Engineer: A phenylalanine stands out on the helical face of our target, the regulatory protein RecX from Cellvibrio.

The target sequence is: MEAESPKPSDIRFAAMNFLAMREHSAKELKEKLGRKYSAWPCLLDSVIQALIEQNLQSDERFATAFIAMRQRQGKGSQLIRLELRERGISAELIAACLDESDAEWQSLACDARRKRFGNQVPHDQRERARQMRFLQTRGFASRHIQQVFNAVDTDYC

The starting minibinder, 64 residues long, is: FSKELFESEEEELENMRKYAPIAYRVAMTLKALVGEDSPEFQRAYKKQRKRFLKKIRKIRKKGL

A model of the two together, with the target as the first chain:
């Protein structure tokens, strides 16, 4: 081998520096560490597995923090689910962490609509469709969007 | 601890928990695993403490 193998402690120290700044999914942590250590995949996997077992890395904590952040940014549950999948979070863990109850997501969709378009009801069907498309782009589920506009039509949004 | 910023080690740690909560949790988890006197803990804690103190000085500068 033309280069010496890195010490496990060097990889662990680099990983701990990433984890101290924010939560990371195991996939993201492996990708970041792989920029320097991809030539030693067994060692890299071993270090990451130890961090998981020691609860220094947690996909659950990452997913929880990520969901909260995206909710604050006004993003809907369908987009957040896709983003968690891209970050390597299992479907089972996504289901456990992402509560898609109608009340919460209707309220978030209503807040996003009000922030973008104001308190007034849409003045015609063309504007209503425009506002619905905005919420679809934000990633809200069709049923939550419909519930928002049912509430707007009754003046309860 | 930083006597220029805090009156005790306990106060410094509480501010670290408040203003750098993830770094604090990682440090305390590592401390429990390897011990306070471990070179691994001391190296990691020193680095995160330095970053935290820089952040606190910036906050206090803006509070003027």
């Amino acid at each position: 081998m033309e280069a010496e193998s890195p010490k496990p402690s060097d990889i662990r120290f680099a990983a701990m520096n990433f984890l101290a700044m924010r939560e990371h999914s195991a996939k993201e942590l492996k990708e970041k560490l792989g920029r320097k250590y991809s030539a030693w995949p067994c060692l890299l996997d071993s270090v990451i597995q130890a961090l998981i077992e020691q609860n220094l890395q947690s996909d659950e904590r990452f997913a929880t923090a990520f969901i909260a952040m995206r909710q604050r940014q006004g993003k809907g549950s369908q987009l957040i689910r896709l983003e968690l999948r891209e970050r390597g979070i299992s479907a089972e863990l996504i289901a456990a962490c992402l509560d898609e109850s109608d009340a919460e997501w209707q309220s978030l969709a209503c807040d996003a609509r009000r922030k973008r378009f104001g308190n007034q009801v849409p003045h015609d069907q063309r504007e209503r469709a425009r506002q619905m498309r905005f919420l679809q782009t934000r990633g809200f589920a069709s049923r939550h969007i419909q519930q928002v506009f049912n509430a707007v039509d009754t003046d309860y949004c | 601890f930083s006597k220029e910023l805090f009156e005790s080690e306990e106060e410094e740690l509480e501010n670290m928990r408040k203003y750098a909560p993830i770094a604090y949790r990682v440090a305390m988890t590592l401390k429990a695993l390897v011990g306070e006197d471990s070179p691994e803990f001391q190296r990691a804690y020193k680095k995160q403490r330095k970053r935290f103190l820089k952040k606190i000085r910036k906050i206090r500068k803006k509070g003027l």

How is each substitution in the binder judged?

Analyst: Against the incumbent, the best design so far. Structures and binding effects alike are computed from a model's assessment of the interface, not measured.

Engineer: The binder's Val26 rests on target Ala20. What does valine 26 to glutamine do?

Analyst: It brings a large predicted loss. The binder has no reliable placement, perhaps because a polar amide suits this nonpolar patch poorly.

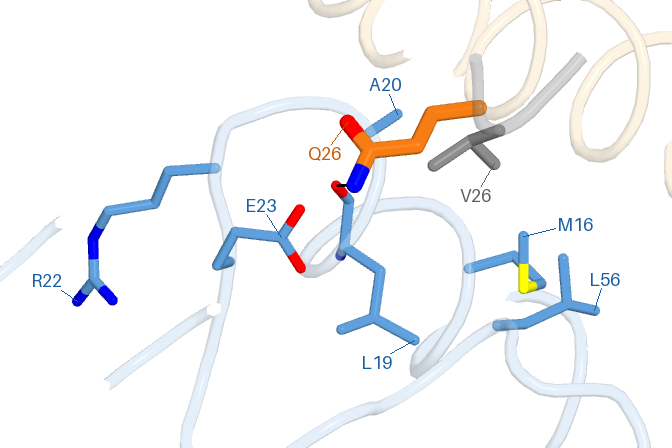
Valine 26 to glutamine near target Met16, Leu19 and Ala20, with the old side chain gray, the new one orange and target residues blue. Only one of the repeated predictions is pictured each time, with dashes for its possible hydrogen bonds; some don't hold up in repeat predictions, and the text doesn't count them.

Engineer: What about leucine 30 to proline, lysine 47 to glutamate and glutamine 48 to tyrosine? The originals touch target Met16, Asn17 and Ala20, respectively.

Analyst: That design ranks far lower, with no trustworthy docking. Proline may disrupt the binder's second helix, but the other substitutions could share the blame.

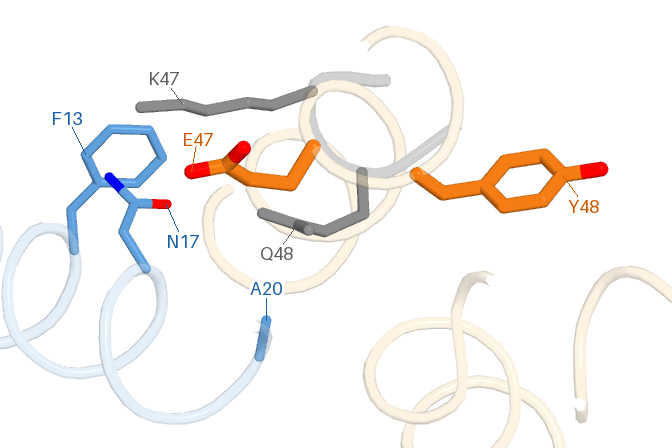
Glutamine 48 to tyrosine and lysine 47 to glutamate, overlaid on the earlier pose beside target Phe13, Asn17 and Ala20.

Engineer: Take valine 26 to asparagine, leucine 30 to glutamine and glutamate 40 to threonine. Val26 and Leu30 meet target Ala20 and Met16, while Glu40 forms a salt bridge with target Arg12.

Analyst: It is far inferior by the score, and the complex is uncertain. Losing nonpolar surface and losing the charge pair are both plausible causes.

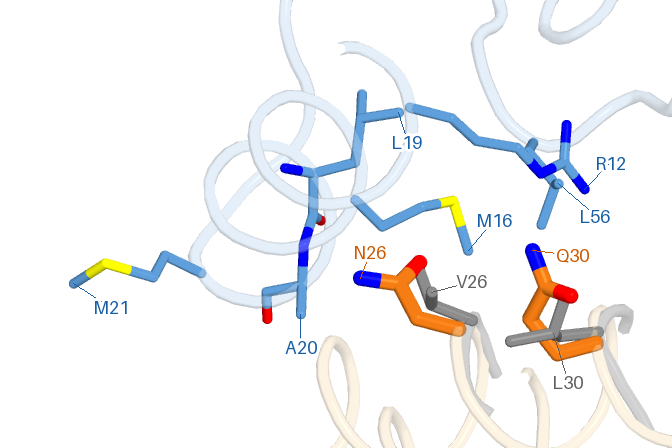
Valine 26 to asparagine and leucine 30 to glutamine, overlaid on the earlier pose near target Met16, Leu19 and Ala20.

Engineer: And glutamate 40 to tyrosine with arginine 43 to isoleucine? Glu40 pairs with target Arg12, and Arg43 lies against target Phe13.

Analyst: The predicted loss is large. No dependable arrangement emerges; the missing acid may matter, though this design doesn't isolate it.

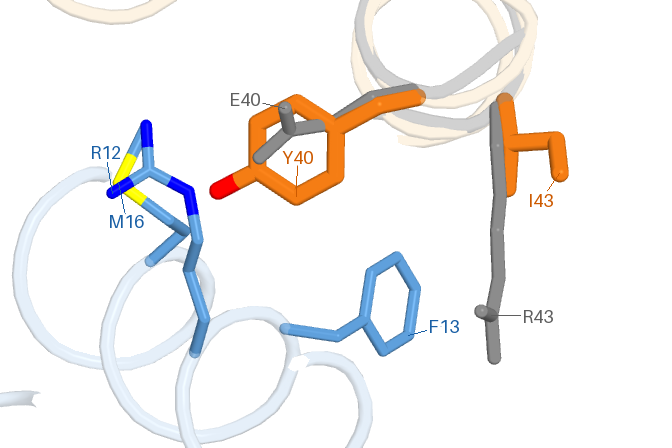
Glutamate 40 to tyrosine and arginine 43 to isoleucine, overlaid on the earlier pose by target Arg12, Phe13 and Met16.

Engineer: How does glutamate 40 to aspartate fare alone, at that same contact with target Arg12?

Analyst: It ranks far lower, without a credible pose. Aspartate keeps the charge but is one methylene shorter, which suggests that glutamate's reach is needed to lie against the arginine and pair with it.

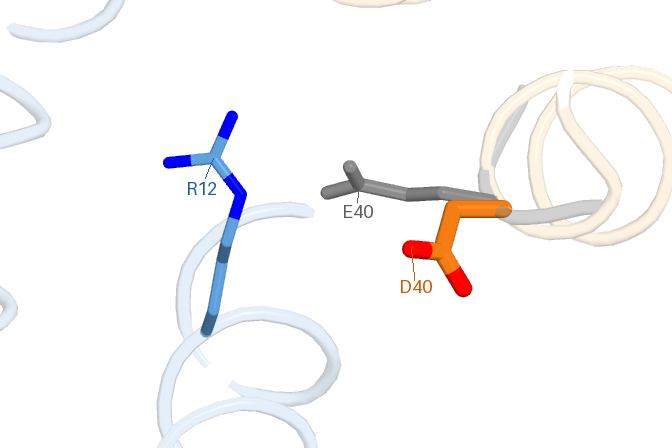
Glutamate 40 to aspartate, overlaid on the earlier pose beside target Arg12.

Engineer: The binder's Arg51 leans on target Met21. What follows from arginine 51 to glutamine?

Analyst: The ranking is about unchanged, so the starting design stays. Gln51 only grazes the methionine, implying that this contact contributes little.

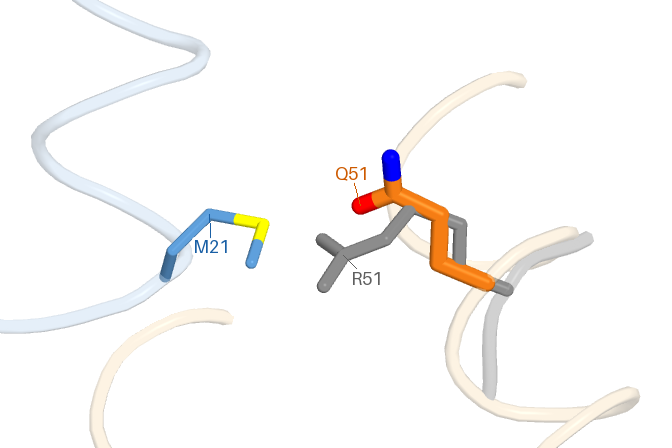
Arginine 51 to glutamine beside target Met21.

Engineer: Consider lysine 47 to histidine with arginine 51 to histidine, where the old residues touch target Asn17 and Met21.

Analyst: That is a predicted gain, and it becomes the incumbent. His47 meets target Phe13 as well as Asn17, while His51 has no lasting contact. The binder's Arg43 gains a salt bridge to target Asp10, and its Val26 eases off target Ala20. Setting a ring against the phenylalanine may help, though neither substitution is isolated.

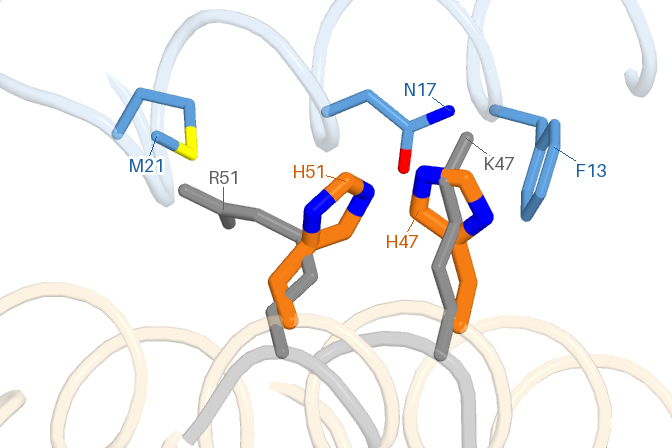
Lysine 47 to histidine and arginine 51 to histidine with target Phe13, Asn17 and Met21.

Engineer: The binder's Ala44 just brushes target Phe13 and Met16. What about alanine 44 to phenylalanine?

Analyst: It ranks higher and is carried forward. The ring lies across target Met16, Asn17 and Ala20, probably filling space that alanine leaves empty. On the binder, Ile22 reaches target Met21 and Gln48 hydrogen-bonds to target Asn17, while Ala23 and His47 lose their packing against target Ala20 and Asn17, respectively.

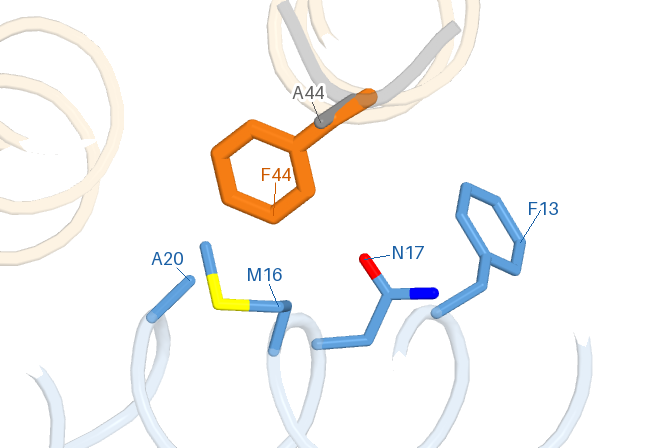
Alanine 44 to phenylalanine among target Phe13, Met16, Asn17 and Ala20.

Engineer: Ile22 now touches target Ala20, Met21 and Arg22. How does isoleucine 22 to valine compare?

Analyst: It is about level, and the incumbent stays. Val22 lets go of target Met21, while the binder's Ala23 settles back against target Ala20, possibly an even trade.

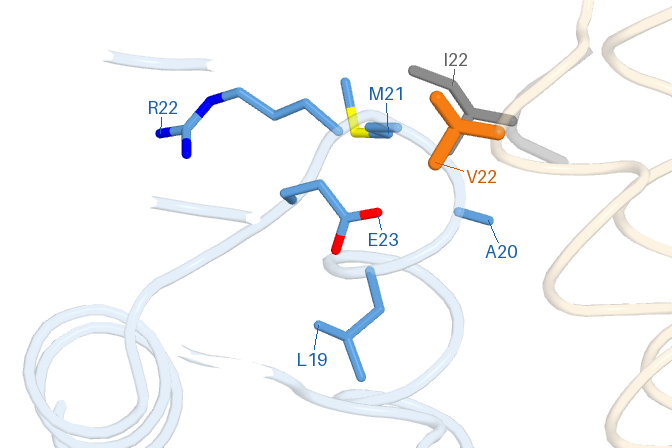
Isoleucine 22 to valine near target Ala20, Met21 and Arg22.

Engineer: What of threonine 29 to isoleucine with leucine 30 to phenylalanine? The originals sit against target Leu56 and Met16.

Analyst: The pair is inferior by the score. Both contacts persist, Phe30 adds target Arg12, and the binder's Arg25 meets target Arg61. However, its Glu40 stops packing against target Arg12, and its Ile22 leaves target Met21. The ring may crowd the glutamate, but either substitution could be responsible.

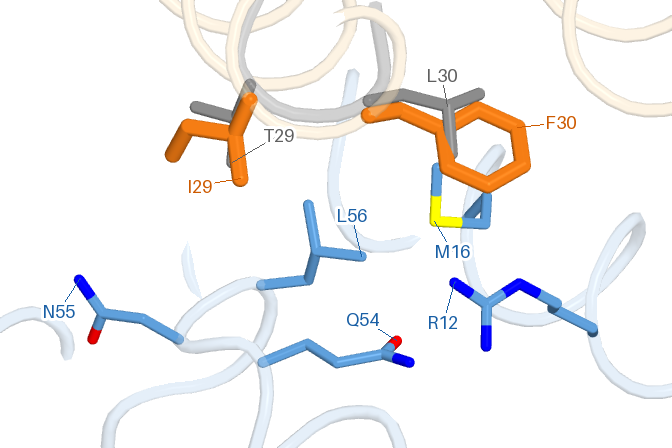
Leucine 30 to phenylalanine and threonine 29 to isoleucine near target Arg12, Met16 and Leu56.

Engineer: Suppose we combine arginine 25 to valine, arginine 43 to phenylalanine and glutamine 48 to arginine. The old arginines form salt bridges with target Glu23 and Asp10, and Gln48 hydrogen-bonds to target Asn17.

Analyst: A large predicted loss follows, and the binder shifts. Val25 has no stable partner, Phe43 meets target Asn17, and Arg48 hydrogen-bonds to the backbone of target Leu19. The binder's His47 reaches target Met21, while its Ile22 loses its packing. Together, the original polar pairings probably help keep the helices aligned.

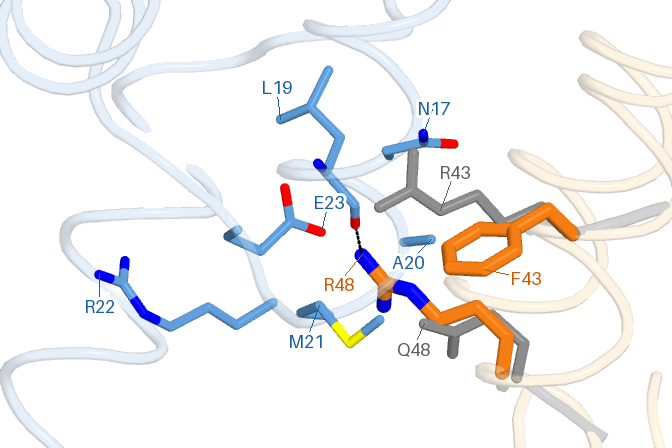
Glutamine 48 to arginine and arginine 43 to phenylalanine near target Asn17 and Leu19, with the old binder overlaid on the new pose.

Engineer: In the incumbent, Val26 only skims target Met16, Leu19, Ala20 and Leu56. And valine 26 to phenylalanine?

Analyst: It roughly ties, so valine stays. Phe26 fits against target Met16, Leu19 and Leu56, and the binder's Glu40 also reaches that methionine. The patch seems to accept nonpolar bulk without rewarding it.

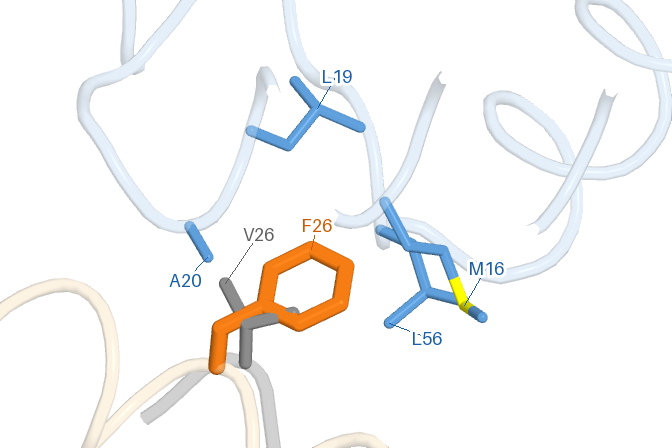
Valine 26 to phenylalanine among target Met16, Leu19, Ala20 and Leu56.

Engineer: How about alanine 23 to glycine, arginine 43 to histidine and phenylalanine 44 to aspartate? Ala23 shares a backbone hydrogen bond with target Ala20, Arg43 engages target Asp10 and Phe13, and Phe44 covers target Met16, Asn17 and Ala20.

Analyst: The design ranks far lower and cannot be placed with confidence. Burying aspartate on a largely nonpolar surface is likely costly, and glycine may loosen the helix, but the effects are entangled.

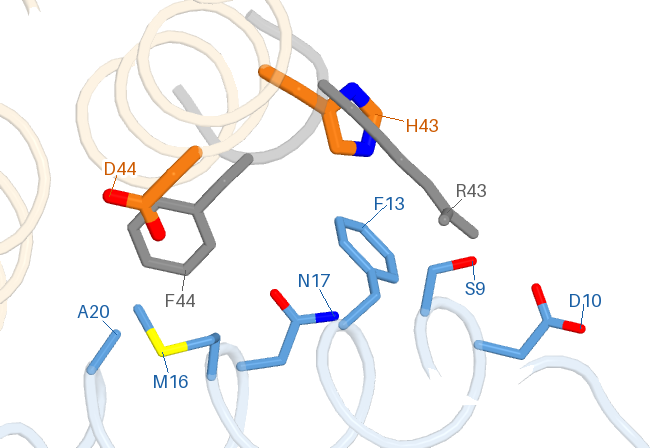
Phenylalanine 44 to aspartate and arginine 43 to histidine near target Asp10, Phe13 and Met16.

Engineer: Take isoleucine 22 to glycine, histidine 51 to arginine and lysine 62 to alanine. Of these, only Ile22 steadily touches the target, at Ala20, Met21 and Arg22.

Analyst: This is superior by the score, and all three substitutions enter the incumbent. Gly22 lightly brushes target Leu19 and Ala20, Arg51 grazes target Met21, and Ala62 has no regular partner. The binder's Val26 gains packing against target Leu19, and its Glu40 against target Met16. Removing bulk may let the helices settle differently, though no single substitution can take the credit.

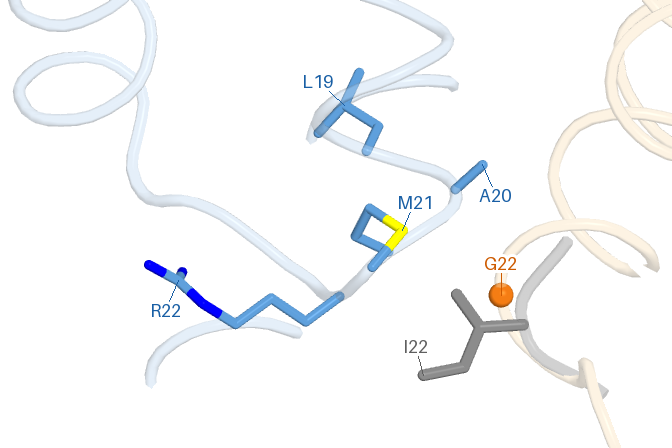
Isoleucine 22 to glycine near target Leu19, Ala20, Met21 and Arg22.

Engineer: What about valine 26 to tyrosine, arginine 43 to methionine and glutamine 48 to asparagine? Val26 touches target Met16 and Leu19, Arg43 target Asp10 and Phe13, and Gln48 target Asn17 and Ala20.

Analyst: It is a predicted loss. Tyr26 keeps valine's contacts and hydrogen-bonds to the target's Glu23, Arg61 and Leu56 backbone. Met43 keeps only target Phe13, Asn48 keeps only the bond to target Asn17, and the binder's Glu40 and Phe44 lose some packing. The new hydrogen bonds may not repay the lost salt bridge and packing.

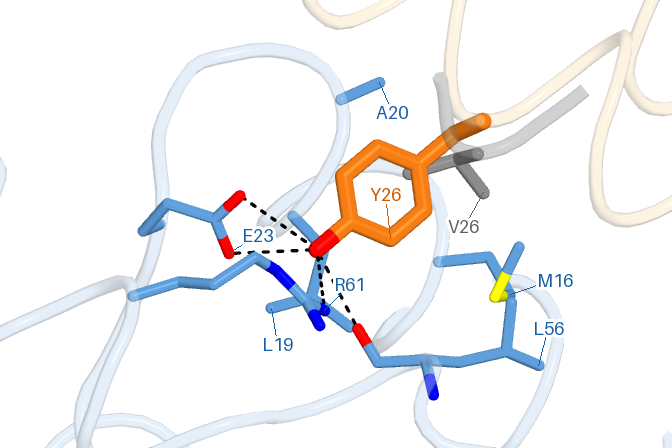
Valine 26 to tyrosine among target Met16, Leu19, Glu23, Leu56 and Arg61.

Engineer: And arginine 43 to lysine with phenylalanine 44 to leucine? Arg43 pairs with target Asp10, and Phe44 now covers target Phe13, Met16 and Asn17.

Analyst: The ranking hardly moves, leaving the incumbent in place. Lys43 touches target Phe13 without the salt bridge, and Leu44 covers target Phe13 and Met16. That bridge appears dispensable here, and leucine seems to supply enough nonpolar bulk.

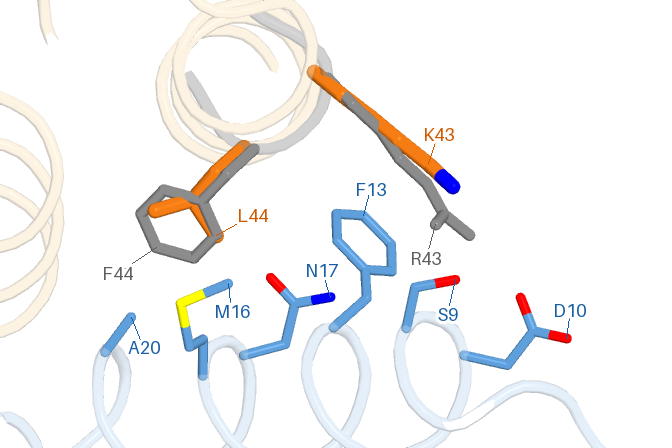
Phenylalanine 44 to leucine and arginine 43 to lysine near target Asp10, Phe13, Met16 and Asn17.

Engineer: Consider glycine 22 to phenylalanine, arginine 43 to histidine and arginine 51 to histidine. Gly22 skims target Leu19 and Ala20, Arg43 engages target Asp10 and Phe13, and Arg51 brushes target Met21.

Analyst: It comes out about even and isn't kept. Phe22 spreads over target Ala20 through Glu23, His43 retains only target Phe13, and His51 has no persistent contact. Added packing may offset what is lost, so position 22 evidently need not be small.

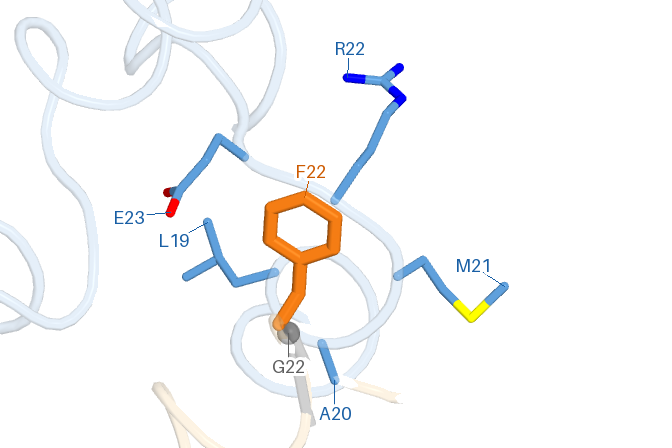
Glycine 22 to phenylalanine beside target Ala20, Met21, Arg22 and Glu23.

Engineer: How do alanine 23 to valine, valine 26 to isoleucine and phenylalanine 44 to leucine fare? Ala23 bonds to the backbone of target Ala20, Val26 meets target Met16 and Leu19, and Phe44 covers target Phe13, Met16 and Asn17.

Analyst: They are comparable by the score, so the incumbent holds. Val23 preserves the backbone bond, Ile26 touches target Leu19, Ala20 and Leu56, and Leu44 touches target Phe13 and Met16. These nonpolar replacements probably do much the same job.

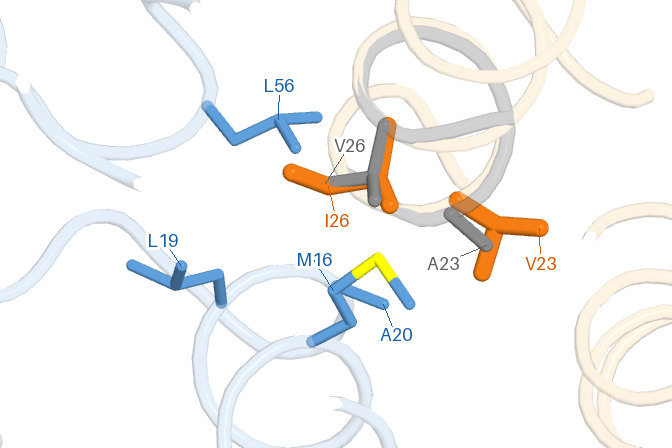
Valine 26 to isoleucine and alanine 23 to valine near target Met16, Leu19, Ala20 and Leu56.

Engineer: The binder's Arg25 pairs with target Glu23 but sits near the like charge of target Arg61. What does arginine 25 to tyrosine do?

Analyst: There is no clear predicted gain or loss, and arginine stays. Tyr25 hydrogen-bonds to the side chain and backbone of target Asn55, and both bonds to and leans on target Arg61. Those contacts and the reduced repulsion may balance the lost salt bridge.

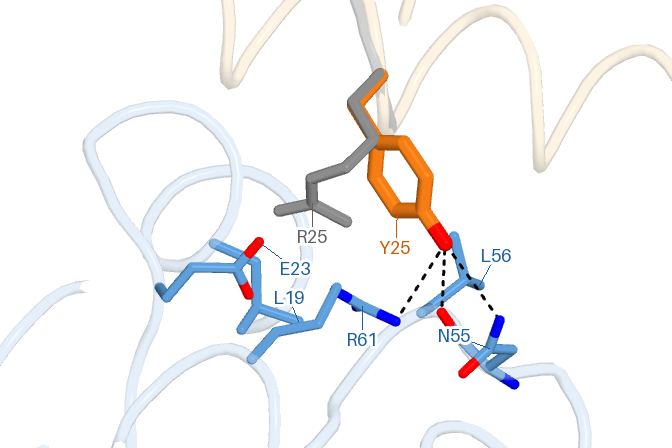
Arginine 25 to tyrosine near target Glu23, Asn55 and Arg61.

Engineer: Which design is best overall?

Analyst: The one carrying isoleucine 22 to glycine, alanine 44 to phenylalanine, lysine 47 to histidine and lysine 62 to alanine, with Arg51 restored. It ranks far higher than the start, and its predicted interface is confident.

Its sequence is: FSKELFESEEEELENMRKYAPGAYRVAMTLKALVGEDSPEFQRFYKHQRKRFLKKIRKIRKAGL

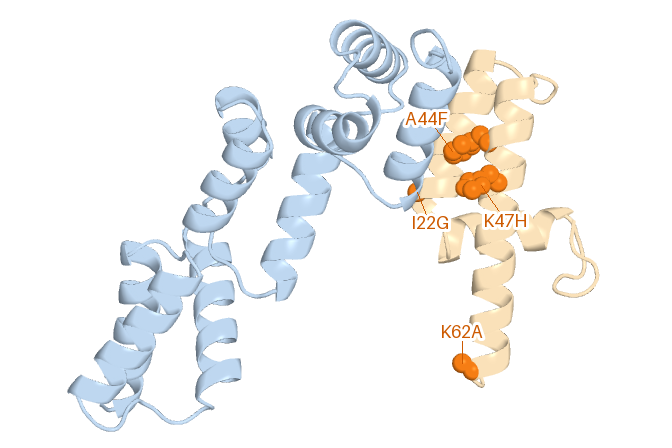
The whole final complex, with the target pale blue, the binder pale orange and side chains that differ from the start as orange spheres.

Engineer: So what does this target want from a binder?

Analyst: The predictions favor nonpolar cover over the target's Phe13, Met16, Leu19 and Ala20. On the binder, that means a large hydrophobe at 44, where phenylalanine gives the only isolated gain and leucine is tolerated in combinations, and a nonpolar residue at 26. Leu30 adds to that cover, Thr29 and Leu33 meet target Leu56, and Ala23 supplies a backbone hydrogen bond.

Around this patch, they favor a full-length glutamate at binder position 40, facing target Arg12. His47 against target Phe13 and Gln48 bonded to target Asn17 also fit, though their support comes from combined substitutions. Binder positions 22, 25, 43 and 51 allow more variety.

The predictions disfavor a polar amide at 26 and a shortened acid at 40. Less certainly, they count against proline at 30, aspartate at 44 and removing several polar pairings at once. Extra contacts alone do not ensure stronger predicted binding.